Nanobody design against a Micrococcaceae glutaredoxin

The target, a glutaredoxin from Micrococcaceae: MALEVTVHTKDACGECVKTKNALNLRQVPHQTIHVADDQVEKIEQLRDIAEQMGVGATMPFVQVIDTTTGEAEQWFGHRPDKIVEHITTKRSRKQS

The starting nanobody, numbered sequentially rather than by an antibody scheme: EVQLVESGGGLVQAGGSLRLSCVASGISGGLLYMAWYRQPPGNERDWVATIVSFVTSSADSVKGRFTVSRDNAKNTLYLQMNSLEPEDTATYYCWDMRRKIWGQGTLVTVSS

In silico complex, binder last:
């Protein structure tokens, strides 16, 4: 497997469900990291990352590393455009 | 003005350890999208390890021996290299993926 995909989720997150459903539909393996409401330090780290990226810290937080090239991407929110661009397109060599 | 400067390379015997540093200047905020690559003599540049925010991954050839880490307060990326082998001999480069800048490289020579 050439891609390592990590999805950070929270409780009661419809956008997280949409993202995981999109990945599951395309049979994309991924690790899920649940961020509980009491993980204050992790939540603050996520807010700081979003600020550095110039976006809001709206879950899910998705990270992708391509283990053949070393390139990586990350984004907040349910982003079908990012899933296509950074996950689906890179898996184009996968057999039917 | 953004620059990446690697240091910590040198000559080391097989089985030894080195820690490489990559200091970023002219950057505020974190080093969110960072990687190490290496170029063995006469060969192309190969991926070694990547850190994106707080998730890391490394090439199979170095997995378990090399660890990438970051110190945001110092704007510094590290590569801890343990159990070095002669095939690890290469010039090591840090790469900032977002800013698309390479460091100048630091030479690591591992003798048998």
């Amino acid at each position: 497997m050439a891609l390592e995909v990590t999805v950070h989720t929270k409780d009661a997150c419809g956008e997280c469900v949409k993202t995981k459903n999109a990945l599951n539909l395309r049979q994309v393996p991924h690790q899920t990291i649940h961020v509980a409401d009491d993980q204050v330090e992790k939540i603050e780290q996520l807010r700081d990352i979003a600020e550095q990226m110039g976006v809001g810290a709206t879950m899910p937080f998705v990270q992708v590393i391509d283990t053949t090239t070393g390139e990586a991407e990350q984004w907040f929110g349910h982003r079908p455009d990012k899933i296509v661009e950074h996950i689906t397109t890179k898996r184009s060599r996968k057999q039917s | 003005e953004v620059q990446l400067v690697e240091s910590g390379g040198g000559l080391v015997q097989a089985g030894g350890s080195l820690r490489l540093s990559c200091v970023a200047s002219g950057i505020s905020g974190g080093l969110l999208y960072m990687a190490w690559y290496r170029q063995p003599p006469g060969n192309e540049r190969d991926w070694v390890a990547t850190i994106v925010s707080f998730v890391t991954s490394s090439a199979d050839s170095v997995k378990g021996r090399f660890t990438v880490s970051r110190d945001n307060a110092k704007n510094t990326l590290y590569l801890q290299m343990n159990s070095l082998e002669p095939e690890d001999t290469a010039t090591y480069y840090c790469w900032d993926m977002r800013r698309k800048i390479w460091g100048q490289g630091t030479l690591v020579t591992v003798s048998s």

All structures and outcomes described here were computed predictions, and none was tested at the bench.

1. The combination p.Gly30Asn/p.Leu32Met/p.Ser53Arg scored far below the starting design, which remained the baseline. Originally, Gly30 and Leu32 in CDR1 met the target's helical Gln52, while Ser53 in CDR2 lay against target Ile49 and hydrogen-bonded to Gln74. The mutant could not be placed reliably, so its contacts were unknown. Arginine may have been too large for the serine's site, although any of the mutations could have contributed.

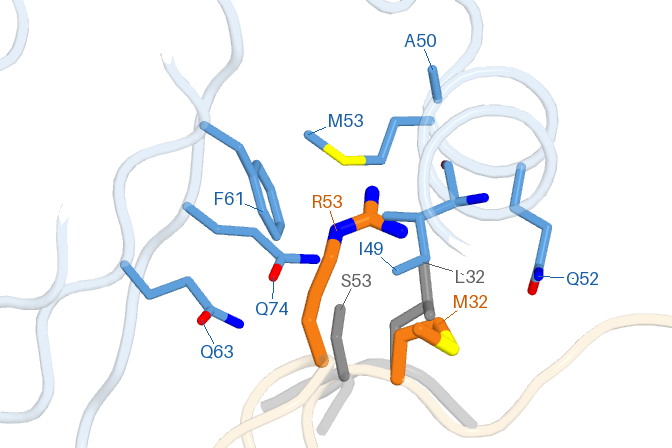
Binder p.Ser53Arg/p.Leu32Met overlaid on the earlier pose near target Ile49, Gln52 and Gln74, with old side chains gray, new ones orange and target residues blue. The close-ups each come from a single predicted structure, whose polar contacts are dashed; only those that persist from model to model count as bonds in the text.

2. With p.Gly30Thr, the design scored about level with the baseline and was not kept. The threonine preserved the backbone hydrogen bond to target Gln52 and added one from its side chain. An extra bond can bring little when both partners must give up water to form it, which may have applied here.

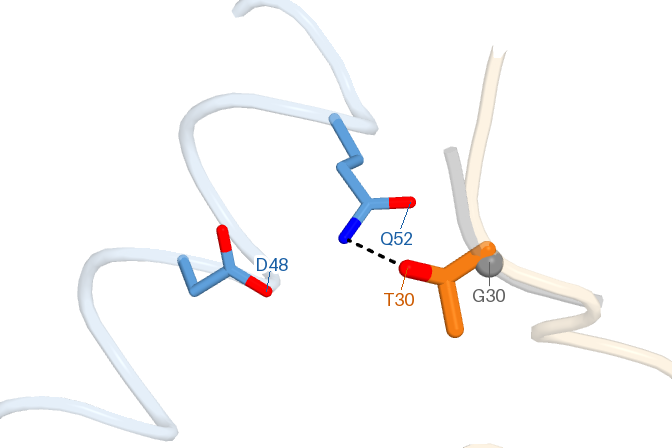
Binder p.Gly30Thr beside target Asp48 and Gln52.

3. The pair p.Leu32Trp/p.Ser53Gln was predicted to diminish binding. The tryptophan rested on target Gln45, whereas leucine had rested on Gln52. Binder Gln53 retained the serine's contacts and also reached target Phe61, but its neighbours suffered: Val52 lost target Ala72 and Gln74, and Phe54 lost target Ile49. The added bulk seemed to have unsettled CDR2.

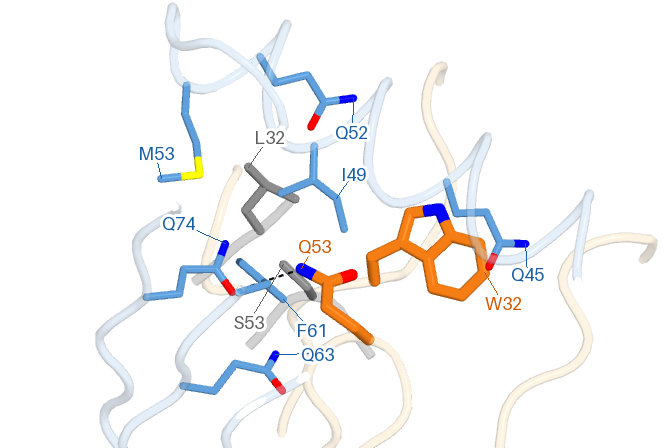
Binder p.Ser53Gln/p.Leu32Trp among target Gln45, Ile49, Gln52, Phe61 and Gln74.

4. The design carrying p.Thr50Asn/p.Phe54Tyr, both in CDR2, was inferior by the score. Asparagine kept the hydrogen bond to the backbone of target Gly70 but, lacking threonine's methyl group, no longer leaned on Ile65. The tyrosine hydrogen-bonded to target His8 while giving up phenylalanine's contacts with Ile49 and Phe61, and the nanobody shifted. Trading nonpolar packing for polar contacts appeared to be a poor exchange.

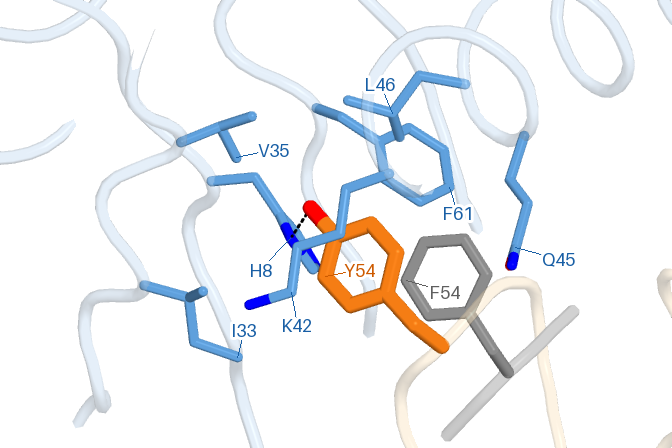
Binder p.Phe54Tyr with target His8, Ile33, Lys42, Gln45, Leu46 and Phe61.

5. With p.Val52Gln/p.Val55Tyr/p.Met97Leu, the nanobody was predicted to bind much more weakly. In the baseline, Val52 sat against target Ile65, Ala72 and Gln74, Val55 against target Gln63, and CDR3's Met97 against target Glu71 and Ala72. No dependable arrangement emerged for the mutant. The larger CDR2 side chains may not have fitted against these target strands.

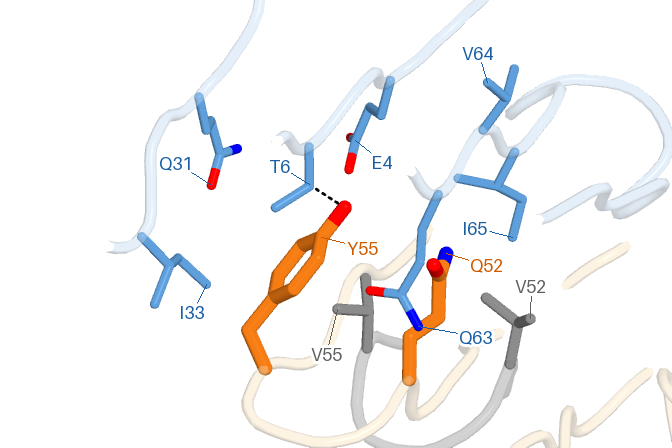
Binder p.Val52Gln/p.Val55Tyr near target Glu4, Thr6, Gln63 and Ile65.

6. The mutations p.Val52Ile/p.Ser53Gln scored far below the baseline. Both enlarged residues next to target Gln74, and the binding geometry became uncertain. Since binder Gln53 had still allowed a defined complex in design 3, suspicion fell on isoleucine's extra carbon, or on the crowding caused by enlarging adjacent residues together.

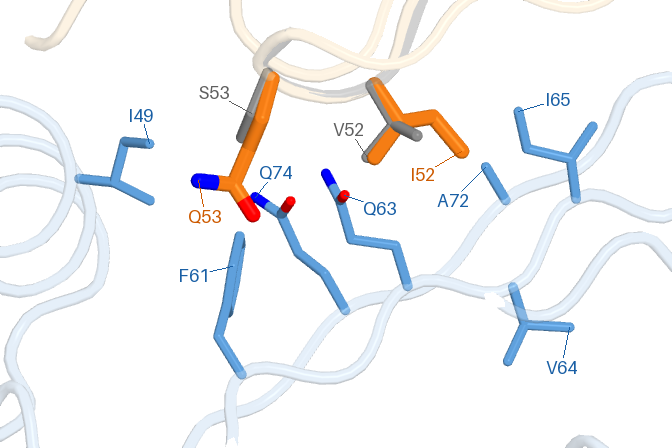
Binder p.Ser53Gln/p.Val52Ile overlaid on the earlier pose, with target Ile49, Gln63, Ile65 and Gln74.

7. On its own, p.Val52Ala was predicted to boost binding, and this design became the baseline. Alanine kept the backbone hydrogen bond to target Gln63 but shed valine's packing against Ile65, Ala72 and Gln74. Binder Val55 picked up target Ile65, while Ser53 lost target Ile49. The gain despite lost contacts suggested that valine had been a tight fit, and that a smaller residue let the loop settle.

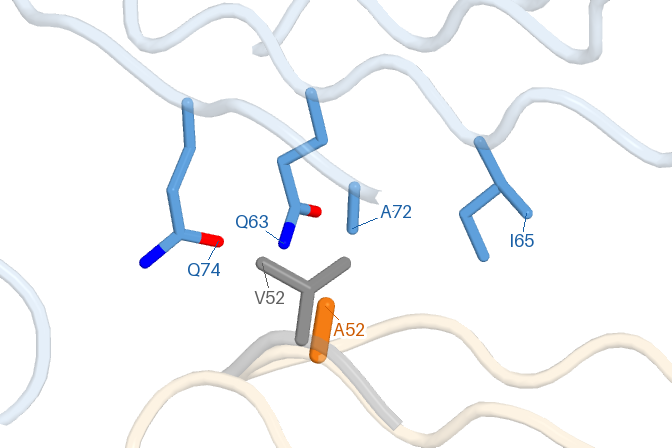
Binder p.Val52Ala facing target Gln63, Ile65, Ala72 and Gln74.

8. Adding p.Tyr33Leu/p.Ser58Ala gave a design that was superior by the score, and both mutations were carried forward. In CDR1, Tyr33 had by then touched only target Gln74, whereas leucine reached Ala72 as well. Binder Ala52 also gained contact with target Ile65. CDR2 position 58 made no persistent contact in either form, so a better fit of leucine against the strand was the likelier explanation, though it was not tested alone.

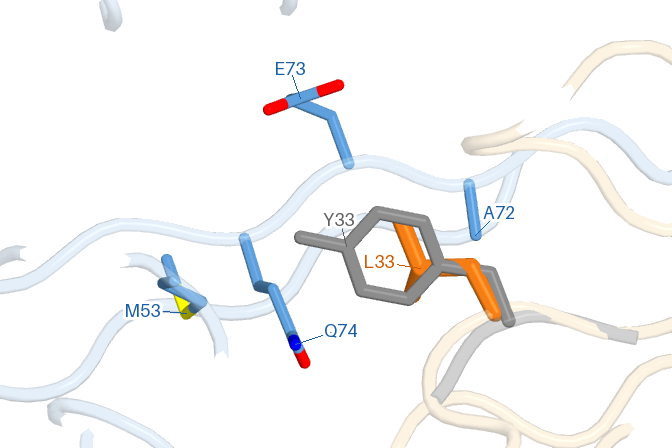
Binder p.Tyr33Leu beside target Met53, Ala72, Glu73 and Gln74.

9. The set p.Gly30Ser/p.Phe54Ala/p.Arg98Tyr scored below the new baseline. Phe54 had occupied a pocket formed by target His8, Lys42, Gln45, Leu46, Ile49 and Phe61, whereas alanine merely grazed Gln63. In CDR3, Arg98's hydrogen bond to the backbone of target Gln52 disappeared, and tyrosine found no lasting partner. Binder Ser30 still engaged that glutamine, so the emptied pocket and the lost arginine bond were the more plausible costs.

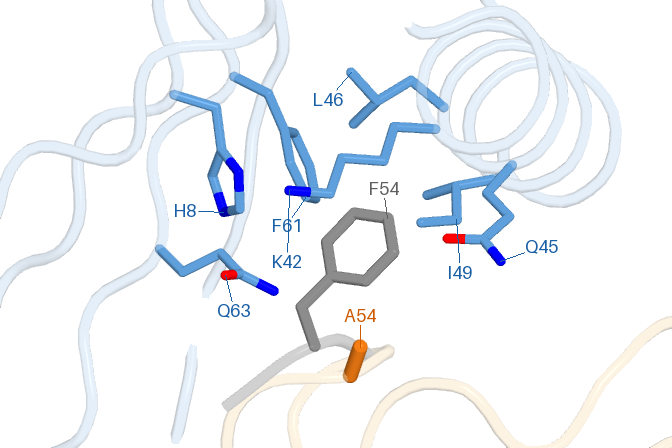
Binder p.Phe54Ala amid target His8, Leu46, Ile49, Phe61 and Gln63.

10. Together, p.Gly29Asp/p.Thr50Ile/p.Phe54Gln were predicted to diminish binding greatly. There was no trustworthy model of the complex to inspect. On chemical grounds, isoleucine lacked threonine's hydroxyl for bonding to target Gly70, and glutamine offered a polar amide to the largely nonpolar site that phenylalanine had filled. Binder Gly29 had only skimmed target Gln52, leaving the aspartate's role unclear.

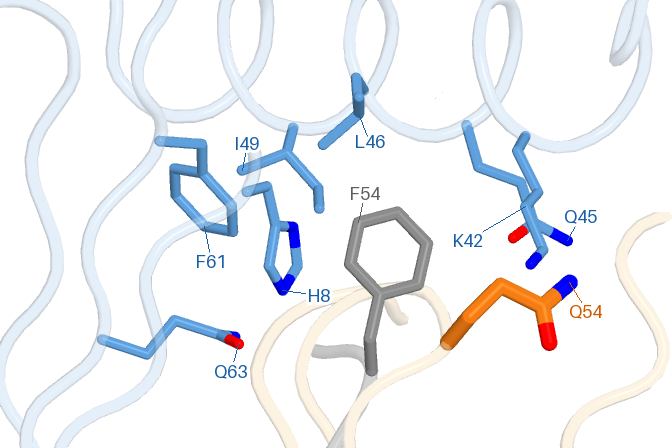
Binder p.Phe54Gln with target His8, Gln45, Leu46, Ile49 and Phe61.

11. The design with p.Gly29Ser/p.Phe54Leu/p.Thr56Lys was predicted to bind more tightly and became the baseline. Leucine retained target His8, Gln45, Ile49 and Phe61, and the backbones of binder Ser53 and Leu54 now bonded to target Gln63 in place of Ala52. Ser53 also regained target Ile49. In CDR1, Leu32 moved from target Ile49 to Met53, and Gly30 lost its bond to target Gln52. Binder positions 29 and 56 stayed peripheral, so the smaller hydrophobe at 54 may have reseated the loop, but no design isolated it.

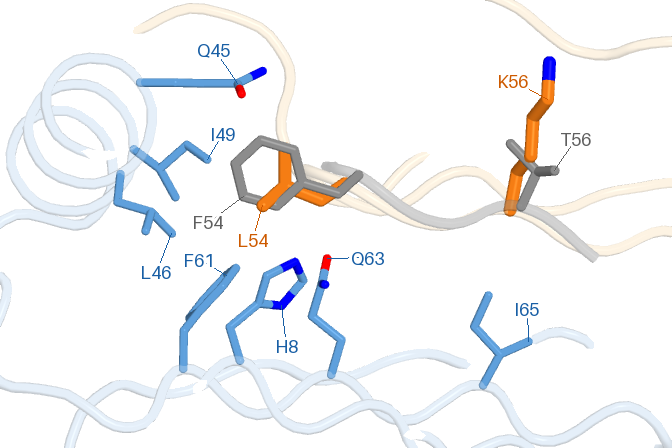
Binder p.Phe54Leu/p.Thr56Lys with target His8, Ile49, Phe61, Gln63 and Ile65.

12. The single mutation p.Ser53Tyr scored below this baseline. Serine had nestled against target Ile49 and Phe61, bonding to Gln63 and Gln74 through its backbone and to Gln74 through its hydroxyl. Tyrosine instead lay along the target helix at Gln45 and Ile49 and bonded to Asp48. Binder Leu54 lost its bond to target Gln63, although Ala52 recovered its own. The new helix contacts apparently could not replace the network on the strands.

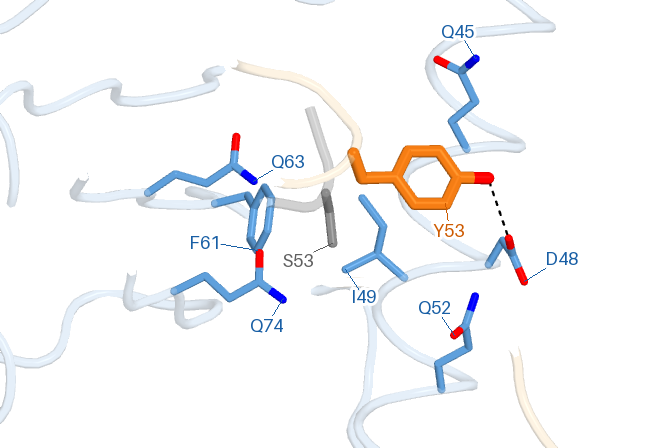
Binder p.Ser53Tyr among target Gln45, Asp48, Ile49, Gln63 and Gln74.

13. With p.Ser53Asp/p.Ser57Gly, the nanobody was predicted to bind more weakly. Aspartate kept target Ile49 and a side-chain bond to Gln74, but lost Phe61, and the backbone bonds from binder positions 53 and 54 vanished. Farther along CDR2, glycine gave up Ser57's hydrogen bond to target Glu4 and most of its contact with Ile65. Either loss could have explained the result.

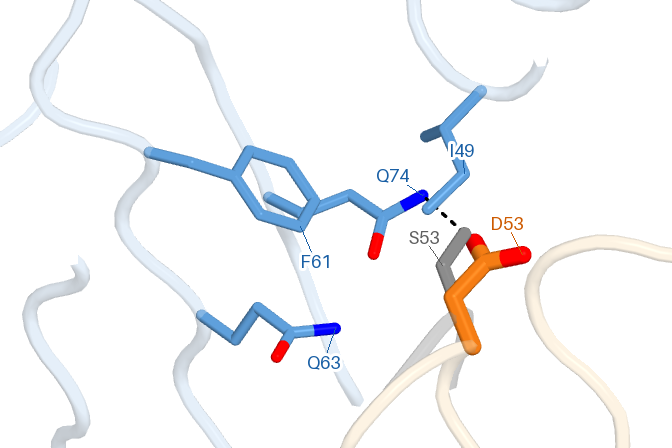
Binder p.Ser53Asp beside target Ile49, Phe61, Gln63 and Gln74.

14. The combination p.Ala52Val/p.Lys56Thr/p.Ser57Ala was far inferior by the score. Valine recovered its packing against target Ile65, Ala72 and Gln74, but binder Ser53 lost target Phe61 and its backbone bonds to Gln63 and Gln74. Ala57 still touched target Ile65 but could not bond to Glu4, and binder position 56 remained marginal. This fitted the idea that bulk at 52 hindered its neighbour, although the missing hydroxyl at 57 may also have mattered.

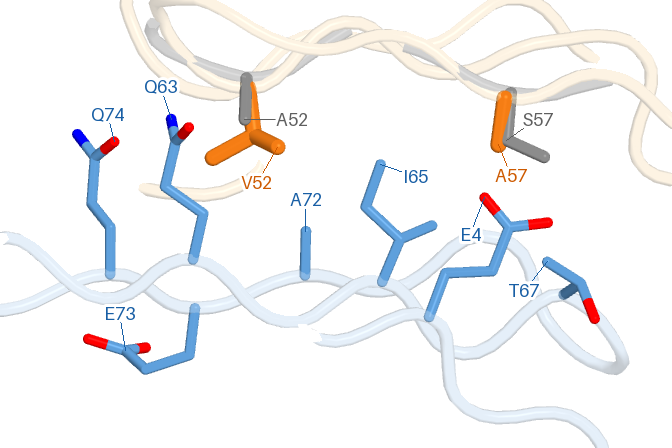
Binder p.Ala52Val/p.Ser57Ala against target Glu4, Gln63, Ile65, Ala72 and Gln74.

15. The mutations p.Leu54Tyr/p.Val55Ser/p.Arg98Gln were predicted to diminish binding sharply. Tyrosine filled the pocket and bonded to target Gln45, but binder positions 53 and 54 lost their backbone bonds to target Gln63. Ser55 bonded to that glutamine at the expense of valine's packing across target Thr6, Gln63 and Ile65, while binder position 98 stayed at the fringe. New CDR1 contacts with target Ile49 and Gln52 evidently did not compensate.

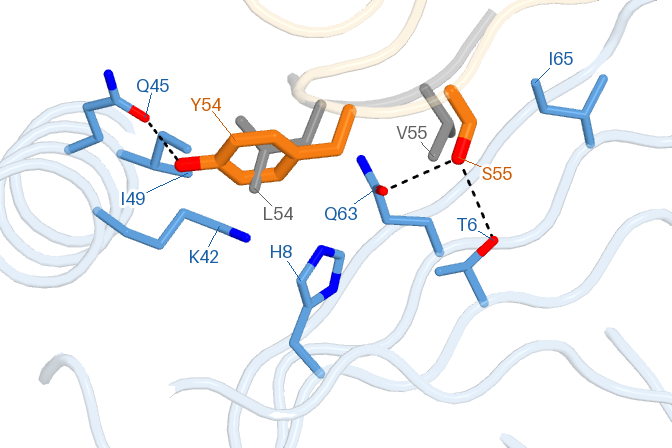
Binder p.Leu54Tyr/p.Val55Ser with target Thr6, His8, Gln45, Gln63 and Ile65.

16. The design bearing p.Ser29Ile/p.Leu54His/p.Val55Leu scored far below the baseline. Histidine abandoned leucine's pocket contacts for target Ile33, Leu55 kept target Thr6 and Ile65 but lost Gln63, and binder Ile29 had no stable partner. The nanobody shifted, separating framework Tyr37 from target Thr69 and framework Trp47 from target Thr67. A more polar residue at 54 beside a larger one at 55 may have dislodged CDR2.

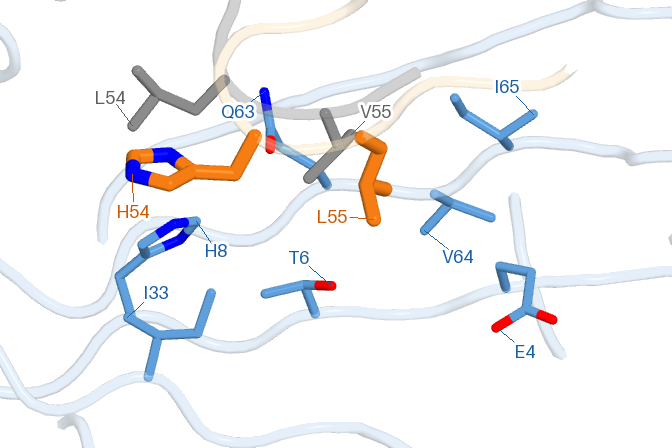
Binder p.Leu54His/p.Val55Leu near target Thr6, His8, Ile33, Gln63 and Ile65.

17. Introducing p.Ser29His left predicted binding essentially unchanged, and the baseline stood. Like serine, histidine only brushed target Gln52, as might be expected of a CDR1 position at the rim of the interface. Binder Val55 gained a backbone hydrogen bond to target Gln63 without apparent benefit.

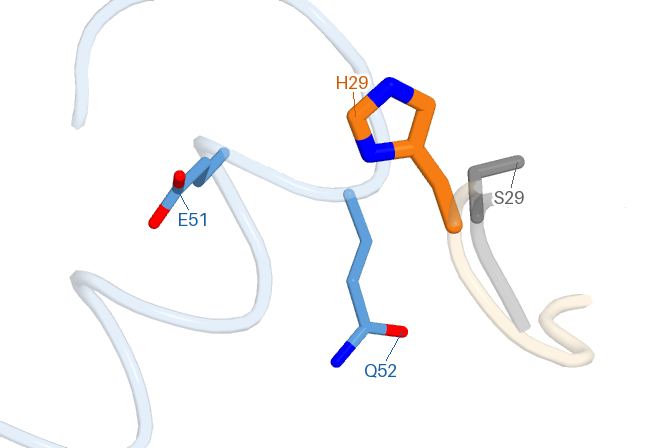
Binder p.Ser29His beside target Glu51 and Gln52.

The best overall was design 11, which carried p.Gly29Ser/p.Tyr33Leu/p.Val52Ala/p.Phe54Leu/p.Thr56Lys/p.Ser58Ala. It was predicted to bind much more tightly than the starting nanobody, with a confidently modelled interface.

Its sequence: EVQLVESGGGLVQAGGSLRLSCVASGISSGLLLMAWYRQPPGNERDWVATIASLVKSAADSVKGRFTVSRDNAKNTLYLQMNSLEPEDTATYYCWDMRRKIWGQGTLVTVSS

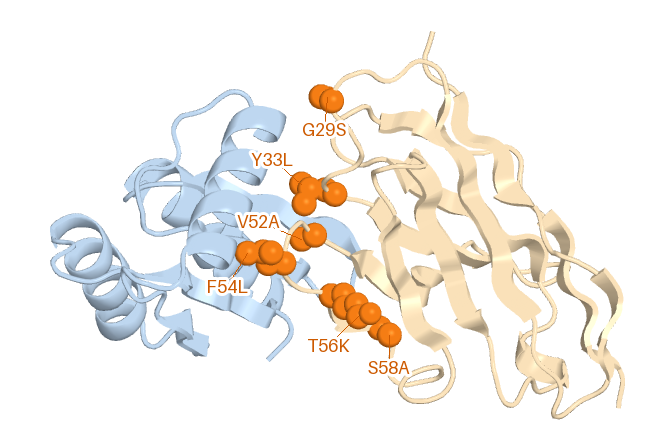
The whole final complex, with the target pale blue, the binder pale orange and the side chains that differ from the start as orange spheres.

The predictions favored a compact CDR2 seated between the target's helix and strands. That meant a small alanine at binder position 52, serine at 53 bonding to target Gln63 and Gln74, and a hydrophobic leucine at 54 against target His8, Ile49 and Phe61. Binder Thr50, Val55 and Ser57 gathered around target Ile65, with the threonine and serine bonding to target Gly70 and Glu4, respectively. Around this core, binder Leu32, Leu33 and Met97 supplied nonpolar packing, while framework Tyr37 and Trp47 held the target's Thr67 to Gly70 segment. Binder positions 29 and 30 tolerated the single mutations tried.

The predictions disfavored designs with more bulk at binder position 52 or 53, a tiny or polar side chain at 54, a replacement for Val55, or no hydroxyl at 50 or 57, although only the preferences at 52 and 53 had support from single mutations. Above all, they favored side chains small enough to preserve CDR2's backbone hydrogen bonds over larger ones that reached for extra contacts.